The target was the GIY-YIG domain-containing protein from Firmicutes bacterium HGW-Firmicutes-9, possibly only one domain of it. The binder was an antibody Fv, a heavy and a light variable domain. Binder residues carry the prefix H: or L:, and residues without a prefix belong to the target. Numbering ran sequentially along each chain as shown. The structures, and every effect on binding described here, came from a structure prediction model and not from a laboratory test.

Target sequence: MKPQNKKDLITAYKQRAQIGGIYAVTNTQTGKSLVLASADIGGIRKRYEFSVLTGGCFHPKLQQDANQFGSGAFSFAVLEEMEKKATQTDREFMDDLEVLLSLWLEKYDPATLY

Starting antibody: VH: QVQLQESGAEVMKPGASVKISCKATGYIFTESYTEWVKQRPGHGLEWIGEIEDEEGENYYNEKFKGKATFTADTSSNTAYMQLSSLTSEDSAVYYCARREFGKVYWGQGTTLTVSS VL: DIELTQSPATLSVTPGDSVSLSCRASQSVKNKLHWYQQKSHESPRLLIKYNHLIQSGIPSRFSGSGSGTDFTLSINSVETEDFGMYFCQQHAGEDSTFGGGTKLEIK

Predicted structure:
Amino acid sequence: MKPQNKKDLITAYKQRAQIGGIYAVTNTQTGKSLVLASADIGGIRKRYEFSVLTGGCFHPKLQQDANQFGSGAFSFAVLEEMEKKATQTDREFMDDLEVLLSLWLEKYDPATLY
Amino acid sequence: QVQLQESGAEVMKPGASVKISCKATGYIFTESYTEWVKQRPGHGLEWIGEIEDEEGENYYNEKFKGKATFTADTSSNTAYMQLSSLTSEDSAVYYCARREFGKVYWGQGTTLTVSS
Amino acid sequence: DIELTQSPATLSVTPGDSVSLSCRASQSVKNKLHWYQQKSHESPRLLIKYNHLIQSGIPSRFSGSGSGTDFTLSINSVETEDFGMYFCQQHAGEDSTFGGGTKLEIK
Repeated sequence: MKPQNKKDLITAYKQRAQIGGIYAVTNTQTGKSLVLASADIGGIRKRYEFSVLTGGCFHPKLQQDANQFGSGAFSFAVLEEMEKKATQTDREFMDDLEVLLSLWLEKYDPATLY
Repeated sequence: QVQLQESGAEVMKPGASVKISCKATGYIFTESYTEWVKQRPGHGLEWIGEIEDEEGENYYNEKFKGKATFTADTSSNTAYMQLSSLTSEDSAVYYCARREFGKVYWGQGTTLTVSS
Repeated sequence: DIELTQSPATLSVTPGDSVSLSCRASQSVKNKLHWYQQKSHESPRLLIKYNHLIQSGIPSRFSGSGSGTDFTLSINSVETEDFGMYFCQQHAGEDSTFGGGTKLEIK
């Protein structure tokens, strides 16, 4: 076991290439999408996959449709990835992702967003 | 959707310490920061610092190093700020703010009165 | 130590007027400047992030302009609900700072 505790694990994680991005969870029955950012796109994908496996709901905004159509009615797609630069603080990276998210949201008809 | 509840008003003596809590409830998403802000009449808003919930790293305004200490309890979604060696200059309203992607939530403020 | 200077300190206007509130930084903050409104006895409310991203639920009469060291919050046709304090915040460096505020009050 390489890491000894949560702090060691977090430190090792920070030293790897950190890939964030913008993703969408789409109701395949209605075409409505939930578009979000994450600083760890791989982690958020795993969280989504776990919600499907357990029959849970990935996000509260999806709860009503998850009840109506089932948790398997959604799809997950990465819209754009962003690598954190070694010269960025975590806050600077989060700021860039938030701006990128705003640009992606502008591309959607608001009526098709959760 | 997320609500922040700060601990109640405090009346303290000079030299004491106080710990202010900021509990997040509702639908909590990962990847957030908690900021702390001081407000005194006539002094506007002062940024005390921030704690990165996911990583536990703290950033302090130089003016508050040694005065403020941030901690967090991720299992209860609660951030804490301890103020030490209280003086009358510490009398203020203290806000916490939780920053998530696309959203910022503010606590209701905690009034601290330090009097002899 | 980036200082933010807001002017004017007080701005007295009649509903329907259009106003501009200034925030000047002692050194460049790029676009890392945010605008807040605070009404009496309330928590601050974020209006504009990164100088130009109007937040959800904020009326379109609010806009931000400028860059680097000189920033302006514009309110097109002030409504009675807009009176209160306005603060700018920068977070370009390790520390964040707020401006001293502009009070927008009814004439």

In the starting model, both chains sat over a helical stretch of the target running from about Asp90 to Ser102, and the heavy chain also reached a neighboring strand at Leu36 to Ser38. H:Phe101, in CDR-H3, packed among Ala37, Met94, Leu97 and Glu98. Beside it, H:Arg99 formed salt bridges with Asp95 and Glu98. In CDR-H1, H:Tyr27 and H:Phe29 covered Pro60 and His59, H:Glu31 hydrogen-bonded to Ser38, and H:Tyr33 lay on Arg91 and Met94. H:Glu50 paired with Arg91, while H:Glu52 and H:Glu57 sat near Asp90, a residue of the same charge. From the light chain, L:Tyr50 contacted Asp95, Glu98 and Val99, L:Lys49 paired with Glu98, L:Leu53 touched Ser102, and the CDR-L3 loop met Arg91.

### Step 1: H:G102E and L:N31Y

This pair of mutations was expected to help, and the double mutant became the parent. H:Gly102, near the tip of CDR-H3, had offered only a backbone hydrogen bond to Glu98. H:Glu102 kept that bond and added side-chain packing on Leu101. In CDR-L1, neither L:Asn31 nor L:Tyr31 held a steady contact with the target. The extra side chain at H:102 may have contributed, but the contacts explained the gain only in part, and the two mutations were not separated.

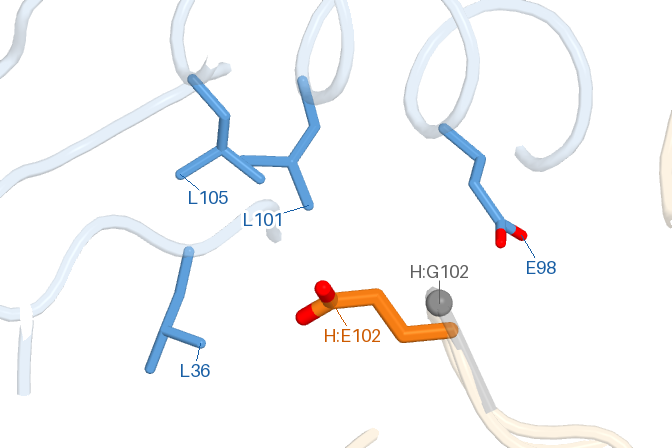
Close-up of H:G102E, with the old side chain in gray, the new one in orange, and target residues Leu36, Glu98, Leu101 and Leu105 in blue. These views use one predicted model apiece and draw its polar contacts as dashes; the description keeps to bonds found in a majority of the models.

### Step 2: H:E54L and L:L53I

Together these mutations were expected to make little difference, and the parent stayed as it was. H:Glu54, in CDR-H2, had no steady partner on the target, and neither did its leucine replacement. In CDR-L2, L:Leu53 packed on Ser102, and so did L:Ile53. Leucine and isoleucine are similar in size and equally nonpolar, which probably explains why that contact survived the exchange.

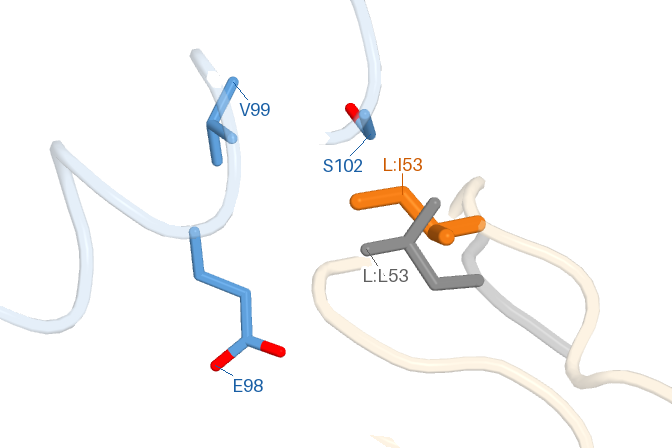
Close-up of L:L53I, with target residues Glu98, Val99 and Ser102.

### Step 3: L:N51A and L:H91S

The model expected this combination to hurt badly, so it was dropped. L:Asn51, in CDR-L2, made no steady contact before or after its change to alanine. L:His91, in CDR-L3, had both packed on Arg91 and hydrogen-bonded to it. L:Ser91 gave up the packing, but bonded to Arg91 through its backbone and to Asp95 through its side chain. New salt bridges also appeared, from H:Glu102 to Lys61 and from L:Lys32 to Asp96, while H:Glu102 lost its backbone bond to Glu98. With polar contacts gained as well as lost, the interface did not account for so large a drop.

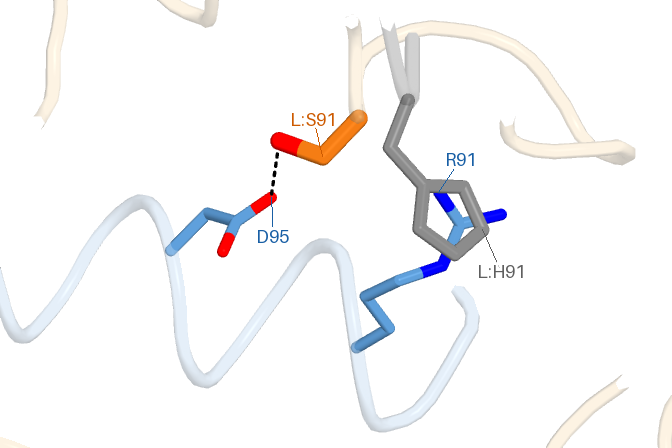
Close-up of L:H91S, with target residues Arg91 and Asp95.

### Step 4: H:T30P, L:H91S and L:D95S

Here too the change was expected to hurt, though less severely, and the parent was kept. H:Thr30, in CDR-H1, was away from any steady target contact, and the proline was as well. L:Ser91 again exchanged the histidine's packing on Arg91 for a backbone hydrogen bond to Arg91 and a side-chain bond to Asp95. L:Asp95, also in CDR-L3, had no steady contact, and its serine replacement only grazed Arg91. L:Lys32 moved its salt bridge from the target's Asp95 to Asp96. None of this clearly explained the result or singled out one of the three mutations.

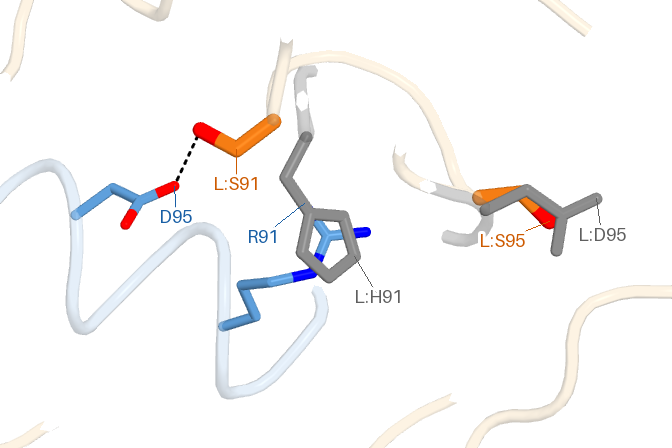
Close-up of L:H91S and L:D95S, with target residues Arg91 and Asp95.

### Step 5: L:I54R and L:H91S

This pair was expected to hurt, and it was not carried forward. L:Ile54, in CDR-L2, did not touch the target steadily, and the longer, positively charged arginine found no partner there either. L:Ser91 formed the same two hydrogen bonds as before, to Arg91 and Asp95, in place of the histidine's contacts. H:Tyr59 even gained packing on Thr89. The visible contacts therefore left the decline unexplained.

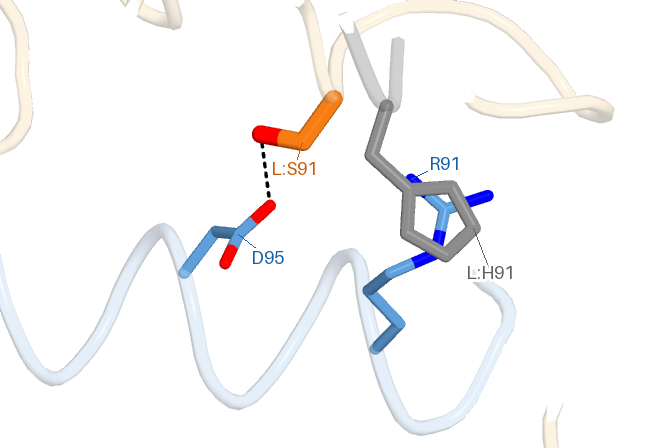
Close-up of L:H91S, with target residues Arg91 and Asp95.

### Step 6: H:F101H, L:L53N and L:E94Y

The triple mutant was expected to hurt badly, and the parent remained in place. The model no longer settled on a trustworthy arrangement of the two proteins, so no new contacts could be read. In the parent, H:Phe101 was packed among Ala37, Met94, Leu97 and Glu98, L:Leu53 on Ser102, and L:Glu94 on Thr89. Histidine is more polar than phenylalanine and probably suited the largely nonpolar surroundings of H:101 less well. Even so, the other two mutations could have shared in the loss.

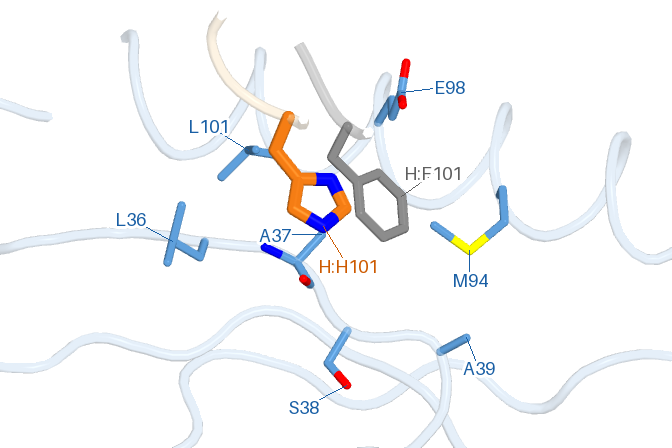
Close-up of H:F101H, with target residues Leu36, Ala37, Ser38, Ala39, Met94, Glu98 and Leu101.

### Step 7: L:H52N and L:E94N

No real change was expected from this pair, and the parent stood. L:His52, in CDR-L2, had no steady contact with the target, and L:Asn52 had none either. L:Glu94, in CDR-L3, packed on Thr89, as did L:Asn94. Because Thr89 is uncharged, losing the negative charge at L:94 probably cost little.

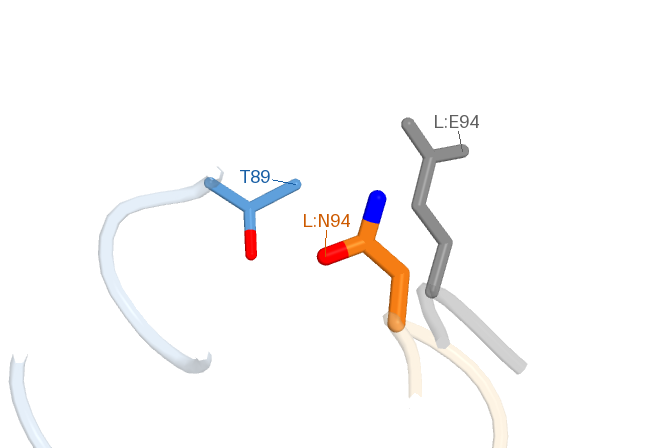
Close-up of L:E94N, with target residue Thr89.

### Step 8: L:Y50D and L:L53I

These two mutations were expected to hurt badly, and they went no further. In CDR-L2, L:Tyr50 had hydrogen-bonded to Asp95 and Glu98 while packing on both of them and on Val99. With aspartate in its place, the model gave no dependable pose. The likely reason is charge: a negative side chain would face two acidic target residues. The companion mutation, L:L53I, had also been part of the neutral pair in Step 2, which makes L:Y50D the likelier cause.

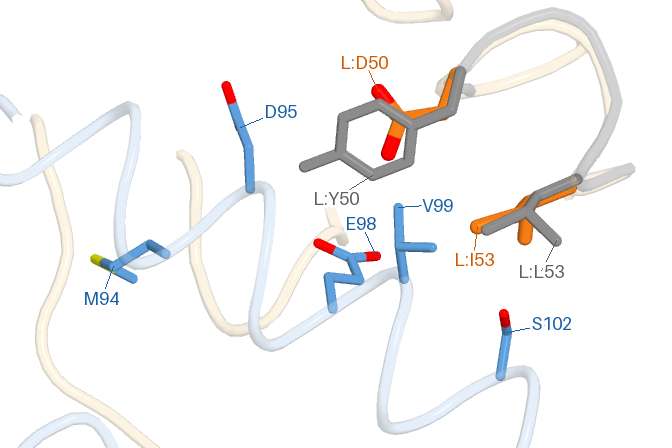
Close-up of L:Y50D and L:L53I, with the variant laid onto the earlier design's pose and target residues Met94, Asp95, Glu98, Val99 and Ser102.

### Step 9: H:Y27T and H:F101I

A large loss was the expected result of this pair, which was expected to hurt badly and was set aside. In CDR-H1, H:Thr27 still packed on Pro60, as the tyrosine had. H:Ile101 still touched Ala37, Met94 and Glu98 but lost Leu97. Isoleucine is nonpolar but smaller than phenylalanine and has no aromatic ring, so it probably filled this site less completely. The two mutations were not tested apart.

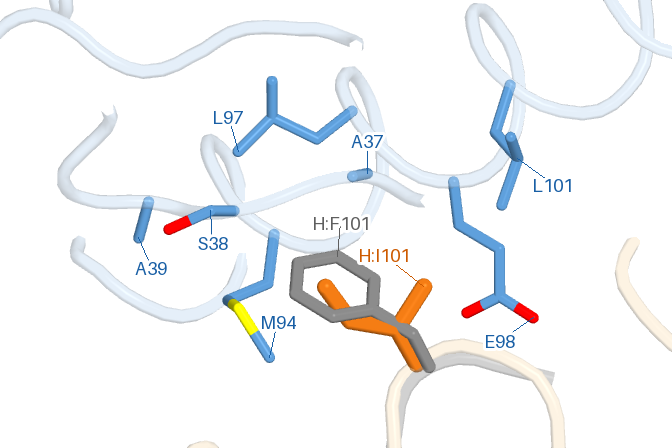
Close-up of H:F101I, with target residues Ala37, Ser38, Ala39, Met94, Leu97, Glu98 and Leu101.

### Step 10: H:F101L and L:G93D

The model expected this double mutant to hurt badly, and the parent was retained. Once more there was no reliable pose from which to read contacts. H:Phe101 had been packed on Ala37, Met94, Leu97 and Glu98, whereas L:Gly93, in CDR-L3, had only grazed Glu92. Leucine is nonpolar but smaller than phenylalanine, and that missing bulk may have mattered. The aspartate at L:93 could have contributed too.

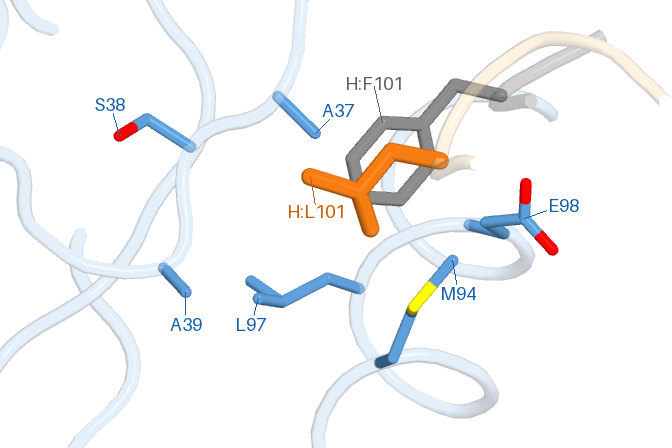
Close-up of H:F101L, with target residues Ala37, Ser38, Ala39, Met94, Leu97 and Glu98.

### Step 11: H:K103G, L:H91S and L:D95S

Taken together, these mutations were expected to help, and the triple mutant became the new parent. H:Lys103, in CDR-H3, and L:Asp95 had no steady target contacts, and their replacements had none. L:Ser91 now touched Arg91 and Asp95 only lightly, so the histidine's contacts were not replaced directly. The visible gains were in CDR-H3: H:Arg99 packed on Met94, and H:Glu102 packed on Leu36 and hydrogen-bonded to His59, giving up its backbone bond to Glu98. These new contacts may underlie the improvement. L:H91S and L:D95S had both been present in the weaker Step 4 design, so their effect seemed to depend on what accompanied them.

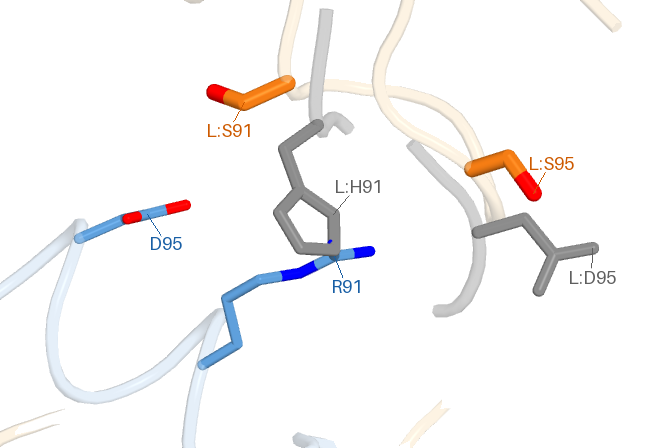
Close-up of L:H91S and L:D95S, with target residues Arg91 and Asp95.

### Step 12: H:Y33T and L:E94N

This pair was expected to hurt, and the parent did not change. In CDR-H1, the side chain of H:Tyr33 had hydrogen-bonded to the backbone of Arg91 and packed on Met94. H:Thr33 held neither contact. Threonine is much smaller than tyrosine and probably could not cover Met94. L:Asn94 gained a backbone hydrogen bond to Arg91, and H:Tyr59 picked up contacts with Thr89 and Asp90, but these did not make up the loss. L:E94N had also been in the neutral Step 7 pair, so suspicion fell mainly on H:Y33T.

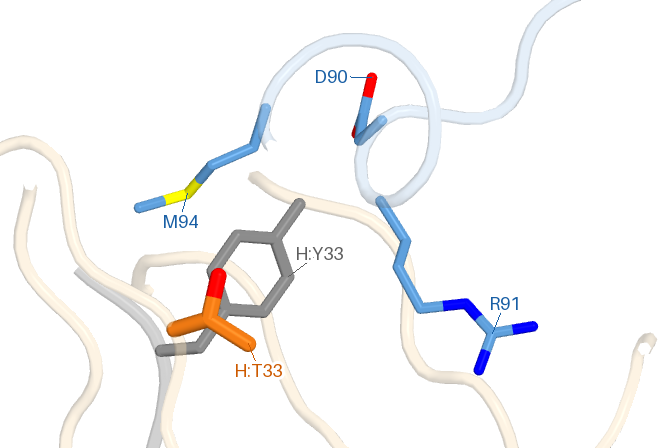
Close-up of H:Y33T, with target residues Asp90, Arg91 and Met94.

### Step 13: L:Y50A and L:G93Y

The combination was expected to hurt badly, and it was not kept. L:Tyr50 had both hydrogen-bonded to and packed on Asp95 and Glu98, with Val99 alongside. L:Ala50 merely brushed Val99. L:Tyr93 kept the backbone hydrogen bond to Arg91 that the glycine had made. Alanine is too small and nonpolar to replace tyrosine's contacts, which probably explains much of the damage, although the bulk added at L:93 was not tested alone.

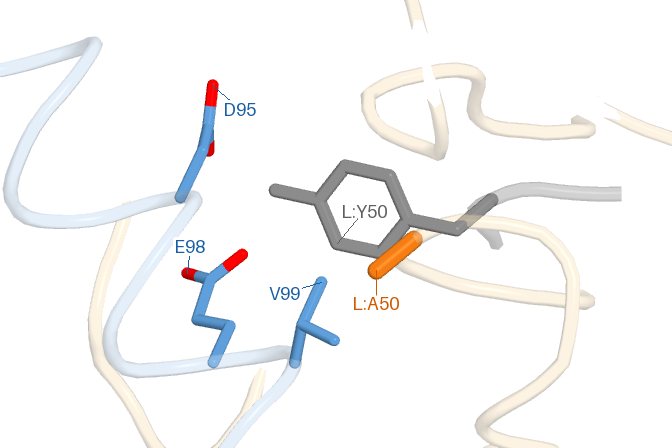
Close-up of L:Y50A, with target residues Asp95, Glu98 and Val99.

### Step 14: H:F29S and H:Y33I

Both mutations lay in CDR-H1. The pair was expected to help, and it became the parent. H:Phe29 had packed on Ile44, Arg47 and His59, while H:Ser29 made no steady contact, so nothing visible at that position explained a gain. H:Ile33 gave up the tyrosine's hydrogen bond to the Arg91 backbone but packed on both Arg91 and Met94. Its nonpolar bulk probably suited Met94, in contrast to the smaller, more polar threonine of Step 12. Elsewhere, H:Glu31 gained a side-chain bond to the Asp40 backbone, and H:Tyr59 packed on Thr89.

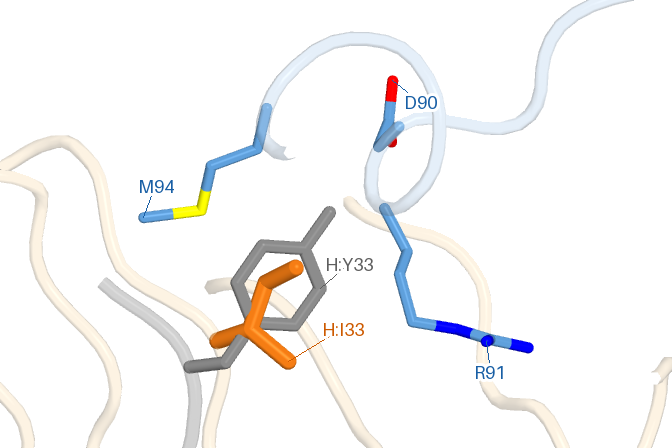
Close-up of H:Y33I, with target residues Asp90, Arg91 and Met94.

### Step 15: H:I28V, H:E100D and L:L53I

Little change was expected from these three mutations, and the parent was left alone. H:Ile28, in CDR-H1, had no steady contact, and neither did the valine. In CDR-H3, H:Glu100 and H:Asp100 both just grazed Met94 and Glu98. L:Ile53 packed on Ser102 as the leucine had. Each replacement was close in character to the original, a likely reason for the flat result.

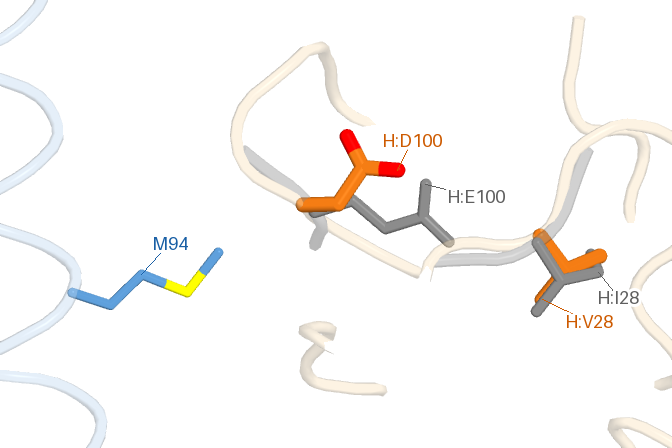
Close-up of H:E100D and H:I28V, with target residue Met94.

### Step 16: H:E57Q, L:L53I and L:E94N

This set was also expected to be roughly neutral, and it did not displace the parent. H:Glu57, in CDR-H2, no longer had a steady target contact in this parent, and its uncharged glutamine replacement made none. L:Ile53 kept the packing on Ser102. L:Asn94 kept the hydrogen bond to Arg91, which came from the backbone and so probably depended little on the side chain.

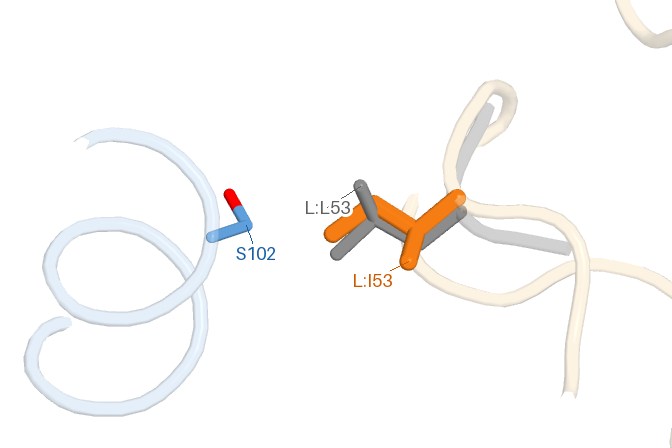
Close-up of L:L53I, with target residue Ser102.

### Step 17: H:Y27A, L:S91G and L:E94K

The final three mutations were expected to leave binding about where it was, and the parent was unchanged. H:Tyr27 had hydrogen-bonded to Arg47 and packed on His59 and Pro60; H:Ala27 kept only the Pro60 contact. L:Gly91 and L:Lys94 both preserved the backbone hydrogen bonds to Arg91. The retained contacts probably cushioned the loss of the tyrosine side chain.

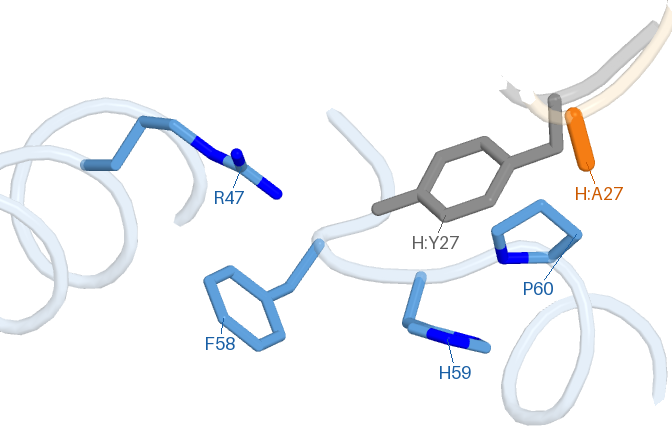
Close-up of H:Y27A, with target residues Arg47, Phe58, His59 and Pro60.

### The final design

The best design overall was the Step 14 parent, which was predicted to bind far better than the starting antibody. It combined H:F29S, H:Y33I, H:G102E, H:K103G, L:N31Y, L:H91S and L:D95S.

Final antibody: VH: QVQLQESGAEVMKPGASVKISCKATGYISTESITEWVKQRPGHGLEWIGEIEDEEGENYYNEKFKGKATFTADTSSNTAYMQLSSLTSEDSAVYYCARREFEGVYWGQGTTLTVSS VL: DIELTQSPATLSVTPGDSVSLSCRASQSVKYKLHWYQQKSHESPRLLIKYNHLIQSGIPSRFSGSGSGTDFTLSINSVETEDFGMYFCQQSAGESSTFGGGTKLEIK

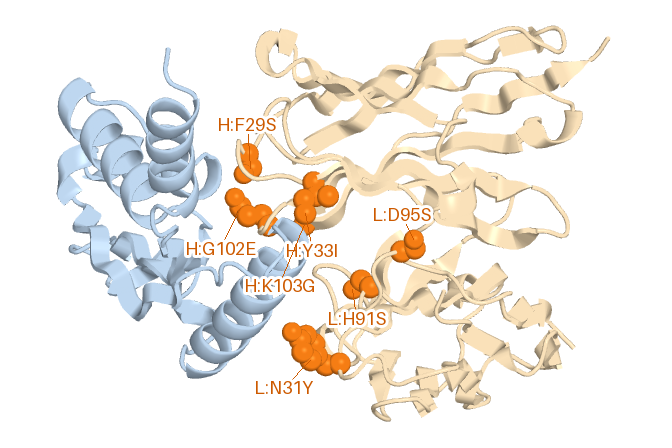
The whole final complex, with the target in pale blue, the binder in pale orange, and the side chains that differ from the start shown as orange spheres.

### What this target wants from a binder

The predictions favor a large aromatic side chain at H:101, facing Ala37, Met94, Leu97 and Glu98. Histidine, isoleucine and leucine there all coincided with large predicted losses, though each had company. Tyrosine is favored at L:50, where it can both pack and hydrogen-bond beside Asp95, Glu98 and Val99. Aspartate and alanine both fared badly, and an acid there is best avoided.

At H:33, the predictions favor nonpolar bulk against Met94: isoleucine appeared in the best design, tyrosine served before it, and threonine was probably too small. L:53 needs a modest nonpolar side chain on Ser102, and leucine or isoleucine seems to do. At L:94, asparagine and lysine were tolerated in neutral combinations, so the backbone contact with Arg91 seems to matter more than the side chain. Serine at L:91 appeared in both weaker and stronger designs, so its value depends on context.

Charge should complement the surface. H:Arg99 and L:Lys49 answer the acidic residues Asp95 and Glu98, and H:Glu50 answers Arg91. These three were never varied, so their importance is inferred from contacts alone. H:Glu102, which reaches Leu36 and His59 in the final model, is favored but was never isolated from its partner mutation. The clearest things to avoid are shrinking H:101 or L:50 and placing negative charge against the acidic helix.